Editing an antibody against a bacterial DUF4258 protein

The target is a bacterial DUF4258 domain-containing protein: MNFIISAHAMQRSTERGIPREMIEEILSNPDKIIDDESGEDGQKVYQSLFTFSNEKTYLVQVFVNVSSEPLVVKTTYRTSKLNKYYES

The starting binder is an antibody Fv: VH: EVQLVESGGGLVKPGGSLRLSCAASGFTFSDYWMHWVRQTPEKRLEWVATISRDGSSTYFPDSVKGRFTISRDNAKNSLYLQMNSLRAEDTAVYYCARLYFQRGKELIIFMDVWGQGTTVTVSS VL: DIVMTQTPLSLSVTPGQPASISCKSSQRLGDDDIDTYLNWYLQKPGQSPQLLIYYVSNRESGVPDRFSGSGSGTDFTLKISRVEAEDVGVYYCMQNLQDPYTFGGGTKVEIK

This is the structural model for those sequences.
């Protein structure tokens, strides 16, 4: 599947310690894909759980506009608040 | 035994072209991202190219973007670097490298196996 | 691009003595309390680079425990507690958080 990672998204990912290969792994093999609650049609969130070197598990989220070709990664987010993942 | 063997280096004039090959053995080549990294005569290491497992994604630094292409043939366990419009600053030893990528308890990403290198000399 | 600055450029060390190599990045290589994508490689004479330390402080399999890494944010250190003859070569730090992936300029370690 063809993706573009916007410059903004890549900058946010760098700030949050999410390298390009992690984004690509999530996009190609997500644990879940859900609708972006705040978004319009064509907005999806690709989600995966990762355990980092501090032995803590985080939800890593990749926000994608899927209404275009190629698909566009808008931003990424990392959170230790896992209840959203399990409840969705 | 895991091995990577580069070939195709040589002497070429500025503006010329050269194609490097990397033969992989001892592992399932199609499971791994691959890189090209070069070492200048001043012994600096520079990342040159990355290719995904199936070849669908490729990445380059601005210094070589548009001049170099990376490709792979998973059926032949082979990685390639096509270098066009060569410049003197492209003179280096070129290594292919396997990207270790582990998803499980931890996400771990680094280049774990490097070839022995092939020398490219660009001079007028 | 993230610039990786190593100091010193070279070390001449009496066998059995400690050595310390500094690597400074032009920007943070991770988030507050998670992976910092800073790796250390050694290139022995006549060989290709080999991984010593990944993610600041984790020794690769087979690397002696006299090698240790530390640091956070932009300041990182590789220490060799007692230098041996087999430790000679050029040490490089490297970041793999942001394209282009970049290496430090190298630190040559020699036995005096």
């Amino acid at each position: 599947m063809n993706f573009i990672i916007s410059a903004h998204a890549m900058q946010r990912s760098t700030e949050r310690g999410i390298p390009r290969e992690m984004i690509e792994e999530i996009l190609s093999n997500p644990d879940k894909i859900i609708d972006d609650e705040s978004g319009e049609d064509g907005q999806k969130v690709y989600q995966s759980l990762f355990t980092f070197s501090n032995e803590k598990t985080y939800l890593v989220q990749v926000f994608v506009n899927v209404s275009s070709e190629p698909l566009v990664v808008k931003t990424t987010y990392r959170t230790s608040k896992l209840n959203k993942y399990y409840e969705s | 035994e895991v091995q990577l063997v580069e070939s195709g280096g040589g002497l070429v004039k500025p503006g010329g072209s050269l194609r490097l090959s990397c033969a992989a053995s001892g592992f399932t080549f199609s499971d791994y991202w691959m890189h090209w990294v070069r070492q200048t005569p001043e012994k600096r290491l520079e990342w040159v190219a990355t290719i995904s497992r199936d070849g669908s994604s490729t990445y380059f630094p601005d210094s070589v973007k548009g001049r170099f292409t990376i490709s792979r043939d998973n059926a032949k366990n082979s990685l390639y670097l096509q270098m066009n419009s060569l410049r003197a600053e492209d003179t280096a030893v070129y290594y292919c490298a396997r990207l270790y990528f582990q998803r499980g308890k931890e996400l771990i990403i680094f280049m774990d196996v490097w070839g022995q290198g092939t020398t490219v000399t660009v001079s007028s | 691009d993230i610039v990786m600055t190593q100091t010193p450029l070279s070390l001449s060390v009496t066998p059995g003595q400690p050595a310390s190599i500094s690597c400074k990045s032009s920007q943070r290589l991770g988030d507050d309390d998670i992976d910092t994508y800073l790796n250390w490689y050694l290139q022995k004479p006549g060989q290709s680079p080999q991984l010593l330390i990944y993610y600041v402080s984790n020794r690769e399999s087979g690397v002696p425990d006299r090698f240790s890494g530390s640091g956070s944010g932009t300041d990182f250190t590789l220490k060799i507690s007692r230098v041996e003859a087999e430790d000679v070569g050029v040490y490089y730090c490297m970041q793999n958080l942001q394209d282009p992936y970049t290496f430090g300029g190298g630190t040559k370690v020699e036995i005096k």

The site combines a helical stretch, carrying Arg20 and the acidic Glu21, Glu24 and Glu25, with a strand and loop running from Phe50 to Asn54. Binder residues take H: or L: for the heavy or light chain and are numbered sequentially along each; target residues have no prefix. None of these antibodies has been made or assayed, so every structure and outcome is a prediction.

What does L:Asp99→Tyr do in CDR-L3? Predicted affinity is about level with the starting design. Aspartate forms a salt bridge with Arg20, whereas tyrosine rests against that arginine and hydrogen-bonds to Glu21. The exchange appears roughly even, and the starting design remains the current lead.

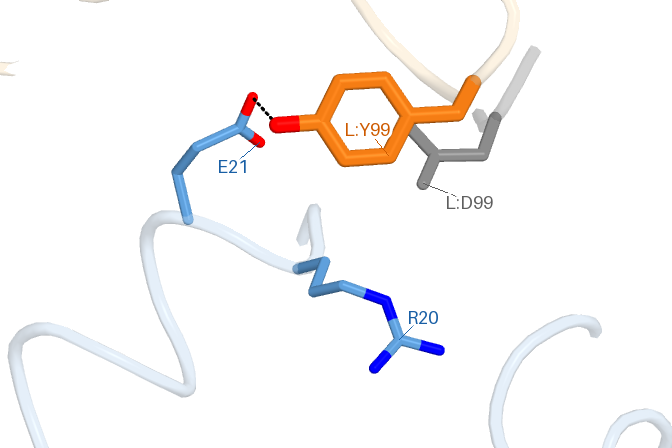
L:Asp99→Tyr beside Arg20 and Glu21, with the old side chain gray, the new one orange and target residues blue. Here and below, any dashes link polar atoms that lie close in one sampled model; the description keeps to bonds found in a majority of the models.

How does L:Ile34→Asn fare in CDR-L1? The mutant is predicted to bind worse. Isoleucine nestles among Gly17, Phe52, Tyr58 and Arg78, a partly aromatic surface that probably suits a hydrocarbon better than a polar amide. The mutant cannot be placed reliably, so its own contacts are unknown.

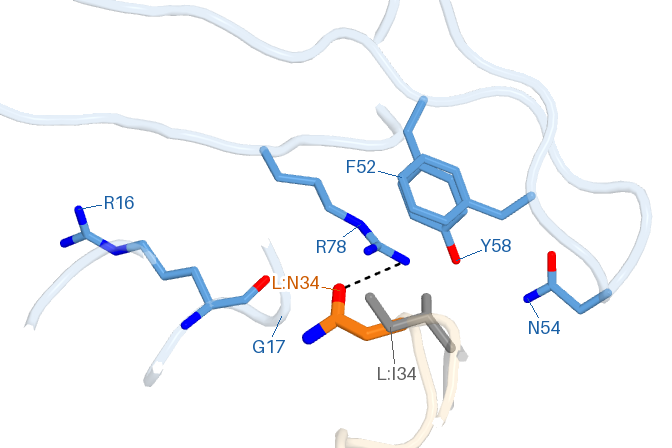
L:Ile34→Asn among Gly17, Phe52, Tyr58 and Arg78.

What about L:Leu97→Ser in CDR-L3? Predicted affinity falls. Leucine covers Thr14, Gly17 and Pro19, and serine is likely too short and polar to do the same, though there is no dependable model of this complex to check.

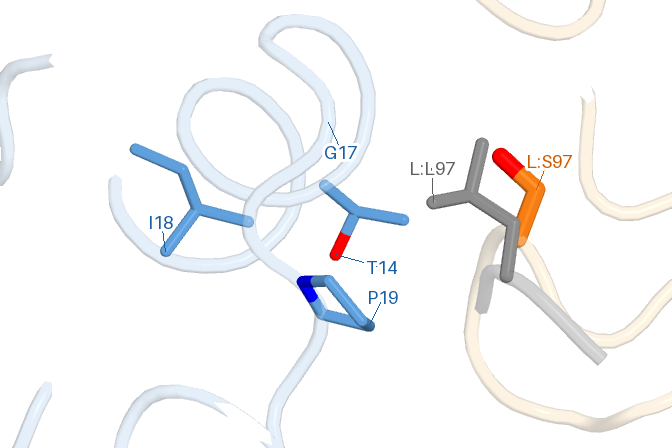
L:Leu97→Ser near Thr14, Gly17, Ile18 and Pro19.

Does H:Leu99→Asn in CDR-H3 make a difference? It is far inferior by the score. Leucine only grazes Glu21, and the mutant's binding position is uncertain, so the contacts do not explain the size of the drop. The leucine may help support the loop.

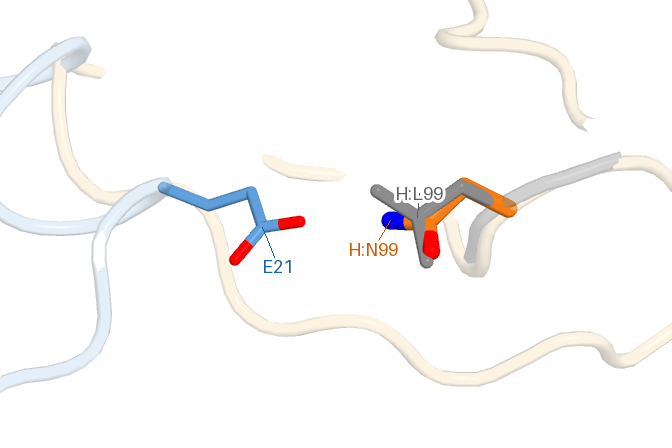
H:Leu99→Asn near Glu21, overlaid on the earlier design's pose.

What happens when H:Arg103→Glu and H:Ile109→Leu enter CDR-H3 together? The mutant is predicted to bind far worse. Arginine forms salt bridges with Glu25 and Asp31 and lies against Phe50, while isoleucine just brushes Pro19 and Glu21. A negative charge facing those acids is a plausible cause, but the edits are not separated and no trustworthy pose emerges.

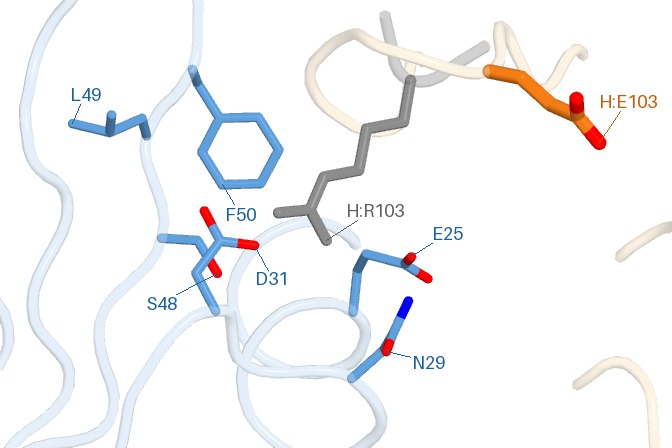
H:Arg103→Glu near Glu25, Asp31 and Phe50, overlaid on the earlier design's pose.

And H:Phe101→Lys with H:Lys105→His, in the same loop? Predicted affinity falls sharply. In the current lead, the phenyl ring lies across Glu21 and Glu25, and the backbone of H:Lys105 hydrogen-bonds to Thr51. The mutant's arrangement is unresolved. Lysine might seem a natural partner for glutamates, but it gives up the ring's flat packing surface; either edit could be responsible.

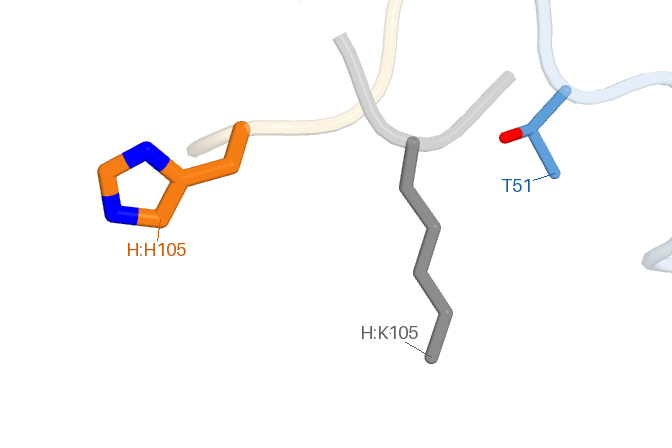
H:Lys105→His beside Thr51, overlaid on the earlier design's pose.

What comes of H:Glu106→Pro, also in CDR-H3? This mutant is predicted to bind better and becomes the current lead. Glutamate hardly reaches Thr51 and Ser53, whereas proline sits against Ser53. Neighboring H:Leu107 gains contact with Phe52, although the H:Lys105 backbone bond to Thr51 goes. Proline restricts the backbone and may hold the loop in a shape that fits the target strand.

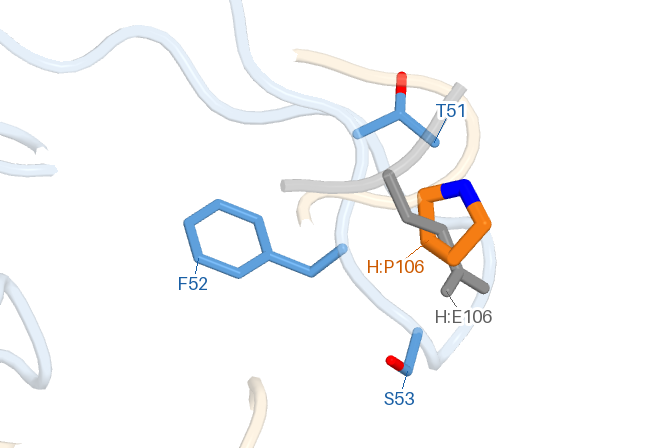
H:Glu106→Pro alongside Thr51, Phe52 and Ser53.

How does H:Ile109→Tyr compare, further along that loop? It is superior by the score, and joins the proline in the current lead. Isoleucine touches Glu21; tyrosine packs against both Pro19 and Glu21 and hydrogen-bonds to the glutamate. A ring tipped with a hydroxyl seems well suited to a spot where nonpolar surface adjoins an acid. Elsewhere, H:Arg103 gains a hydrogen bond to the Leu49 backbone, and the L:Ile34 backbone gains one to Ser53.

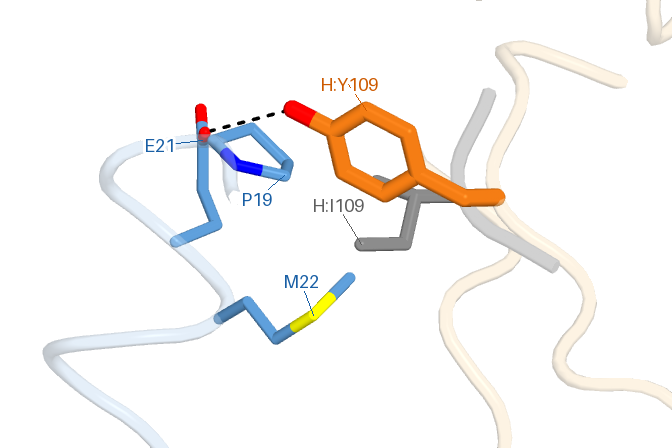
H:Ile109→Tyr beside Pro19, Glu21 and Met22.

What if H:Pro106→Thr is paired with L:Asp99→Glu? Predicted affinity falls. Threonine only skims Phe52 and Ser53, where proline now sits snugly. The new glutamate keeps the salt bridge to Arg20 but brings its negative charge close to Glu21. Looser packing, repulsion or both could account for the result.

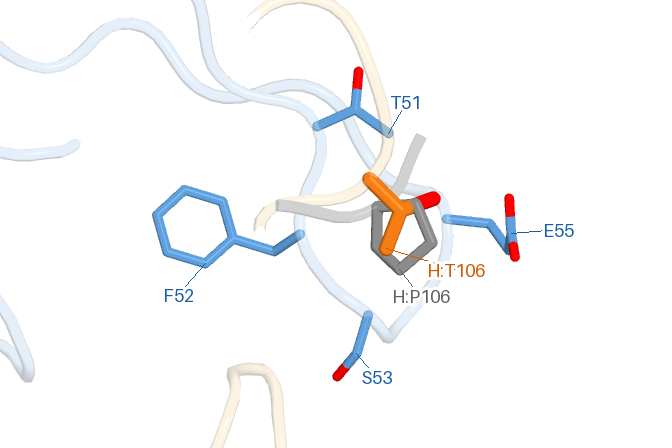
H:Pro106→Thr near Thr51, Phe52, Ser53 and Glu55.

Does L:Asp33→Glu in CDR-L1 change anything? The mutant is predicted to bind about as well as the current lead, and is not kept. The backbone bond to Asn54 persists, and the longer side chain adds a hydrogen bond to Tyr58 and a salt bridge to Arg78. The cost of ordering a flexible side chain and stripping away its water may cancel those gains.

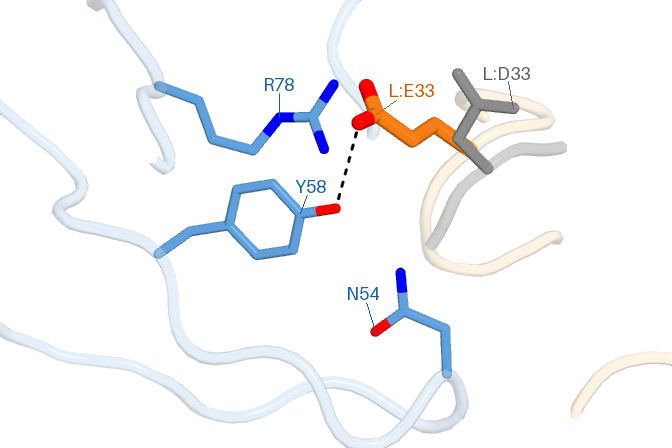
L:Asp33→Glu with Asn54, Tyr58 and Arg78.

Where does L:Tyr101→Pro in CDR-L3 leave the design? It is far inferior by the score. Tyrosine leans on Glu21 and hydrogen-bonds to it, while proline makes no lasting contact with the target. H:Phe101 also loses its packing against Glu21, suggesting that the disturbance spreads beyond the edited loop.

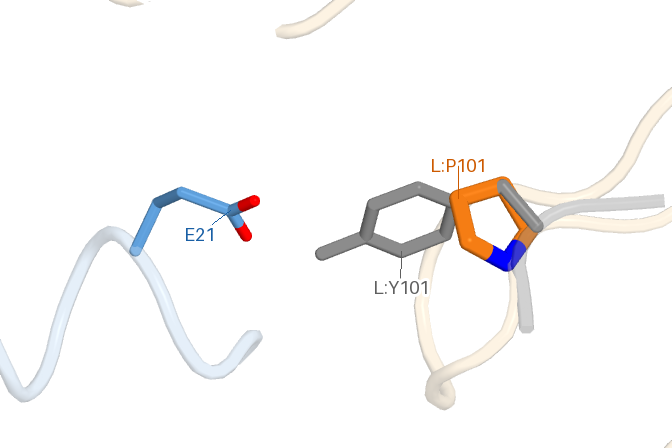
L:Tyr101→Pro beside Glu21.

What does H:Phe101→Trp do in CDR-H3? Predicted affinity falls steeply. Phenylalanine fits against Glu21, Met22 and Glu25 in the current lead, and the tryptophan mutant has no reliable placement. The larger ring may not fit, which would mean that shape matters here as well as aromatic character.

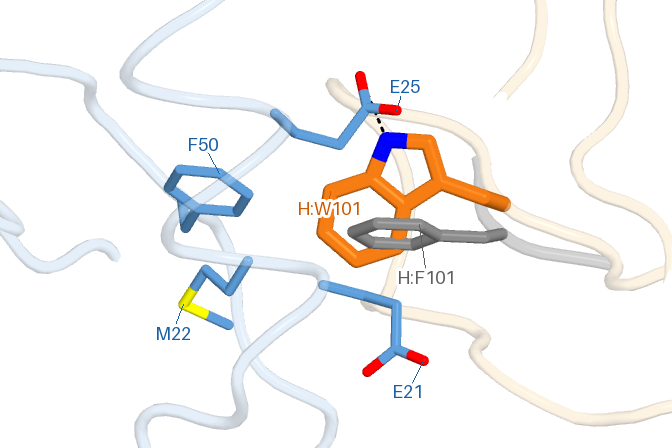
H:Phe101→Trp among Glu21, Met22, Glu25 and Phe50.

How about H:Arg53→Asn in CDR-H2? The mutant is predicted to bind much worse. Arginine's salt bridge to Glu25 disappears, and the short, neutral asparagine finds no steady partner. H:Trp33 also loses contacts with Glu21 and Glu25. H:Arg103 picks up a salt bridge to Glu25, apparently without making up the difference.

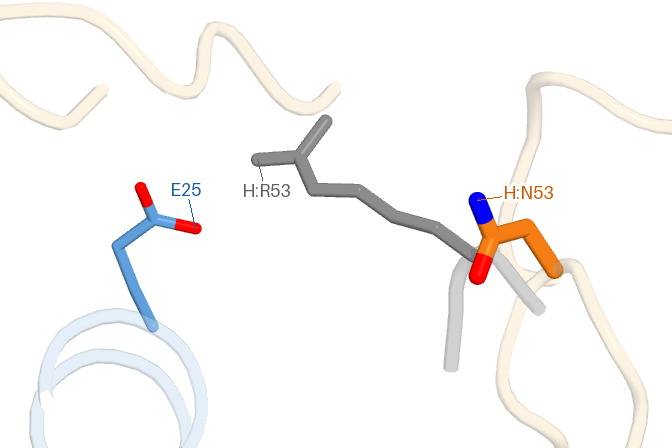
H:Arg53→Asn beside Glu25.

What follows from H:Gly104→Asp in CDR-H3? It is inferior by the score. Glycine has only a glancing contact with Thr51, and aspartate holds none. On either side, H:Arg103 loses its bond to the Leu49 backbone and H:Lys105 comes away from Thr51, so the turn may depend on glycine's backbone freedom.

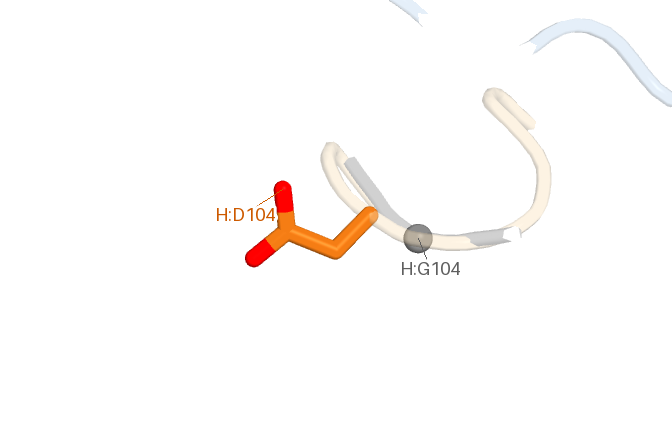
H:Gly104→Asp, with no target residue close enough to draw.

What do H:Phe110→Lys in CDR-H3 and L:Asp99→Tyr do together? Predicted affinity rises, and both edits pass into the current lead. Tyrosine trades the Arg20 salt bridge for packing against Arg20 and Glu21 and a hydrogen bond to Glu21, while adjacent L:Gln98 gains a hydrogen bond to Thr14. Neither residue at H:110 engages the target steadily, though lysine's charge might complement the acidic site from a distance. The tyrosine alone makes little difference in the starting design, so the gain could come from the lysine, the pairing or the changed surroundings.

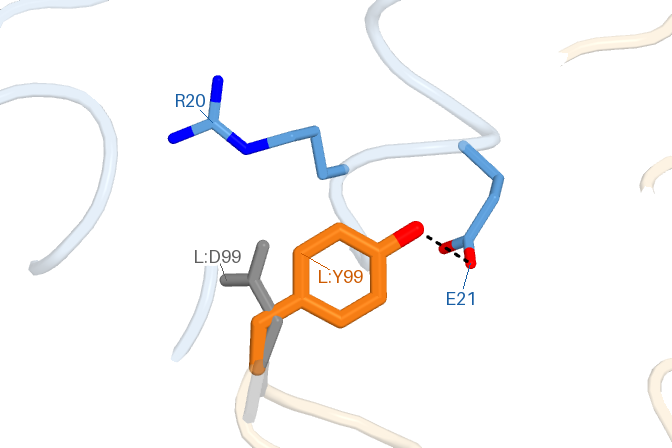
L:Asp99→Tyr next to Arg20 and Glu21.

How does L:Tyr37→Ile in CDR-L1 fare alongside L:Tyr99→Asn? The pair is predicted to bind worse and is not kept. Isoleucine still touches Pro19 but loses tyrosine's packing on Gly17 and the hydrogen bond to its backbone. Asparagine only brushes Met10 and Arg20, giving up the bond to Glu21. Each edit removes a ring and a hydroxyl, and their shares of the loss cannot be told apart.

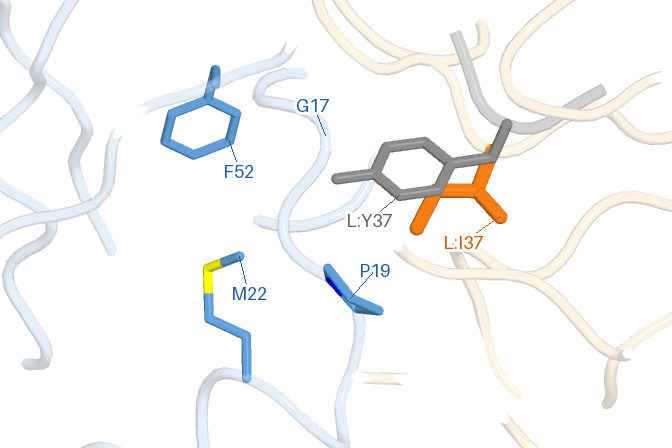
L:Tyr37→Ile near Gly17, Pro19, Met22 and Phe52.

The best design overall carries H:Glu106→Pro, H:Ile109→Tyr, H:Phe110→Lys and L:Asp99→Tyr. It is predicted to bind far better than the start, with a confidently modelled interface.

Its sequence is: VH: EVQLVESGGGLVKPGGSLRLSCAASGFTFSDYWMHWVRQTPEKRLEWVATISRDGSSTYFPDSVKGRFTISRDNAKNSLYLQMNSLRAEDTAVYYCARLYFQRGKPLIYKMDVWGQGTTVTVSS VL: DIVMTQTPLSLSVTPGQPASISCKSSQRLGDDDIDTYLNWYLQKPGQSPQLLIYYVSNRESGVPDRFSGSGSGTDFTLKISRVEAEDVGVYYCMQNLQYPYTFGGGTKVEIK

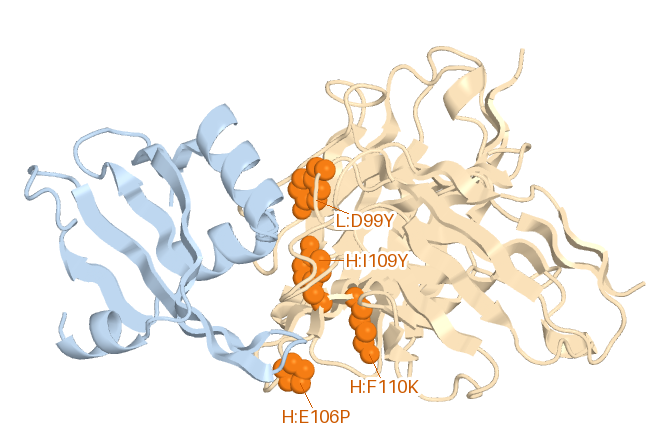
The final complex, with the target pale blue, the binder pale orange and side chains that differ from the start as orange spheres.

On the helical stretch, the predictions favor surrounding Glu21 with tyrosines that can hydrogen-bond to it, at H:109, L:101 and, less certainly, L:99. They favor phenylalanine at H:101, leucine at H:99 and a long, positive arginine at H:53 to reach Glu25. H:Arg103 pairs with Asp31, though its value, like that of H:Lys110 and L:Tyr37, rests on paired edits.

Along the strand, they favor a CDR-H3 with glycine at H:104 and proline at H:106, where H:Leu107 pairs its backbone with Thr51. Hydrophobic side chains suit L:34, against Phe52 and Tyr58, and L:97, against Gly17 and Pro19. The changes to avoid are small polar replacements at those packing positions, a bulkier ring at H:101, proline at L:101 and, probably, negative charge brought close to the target's acids.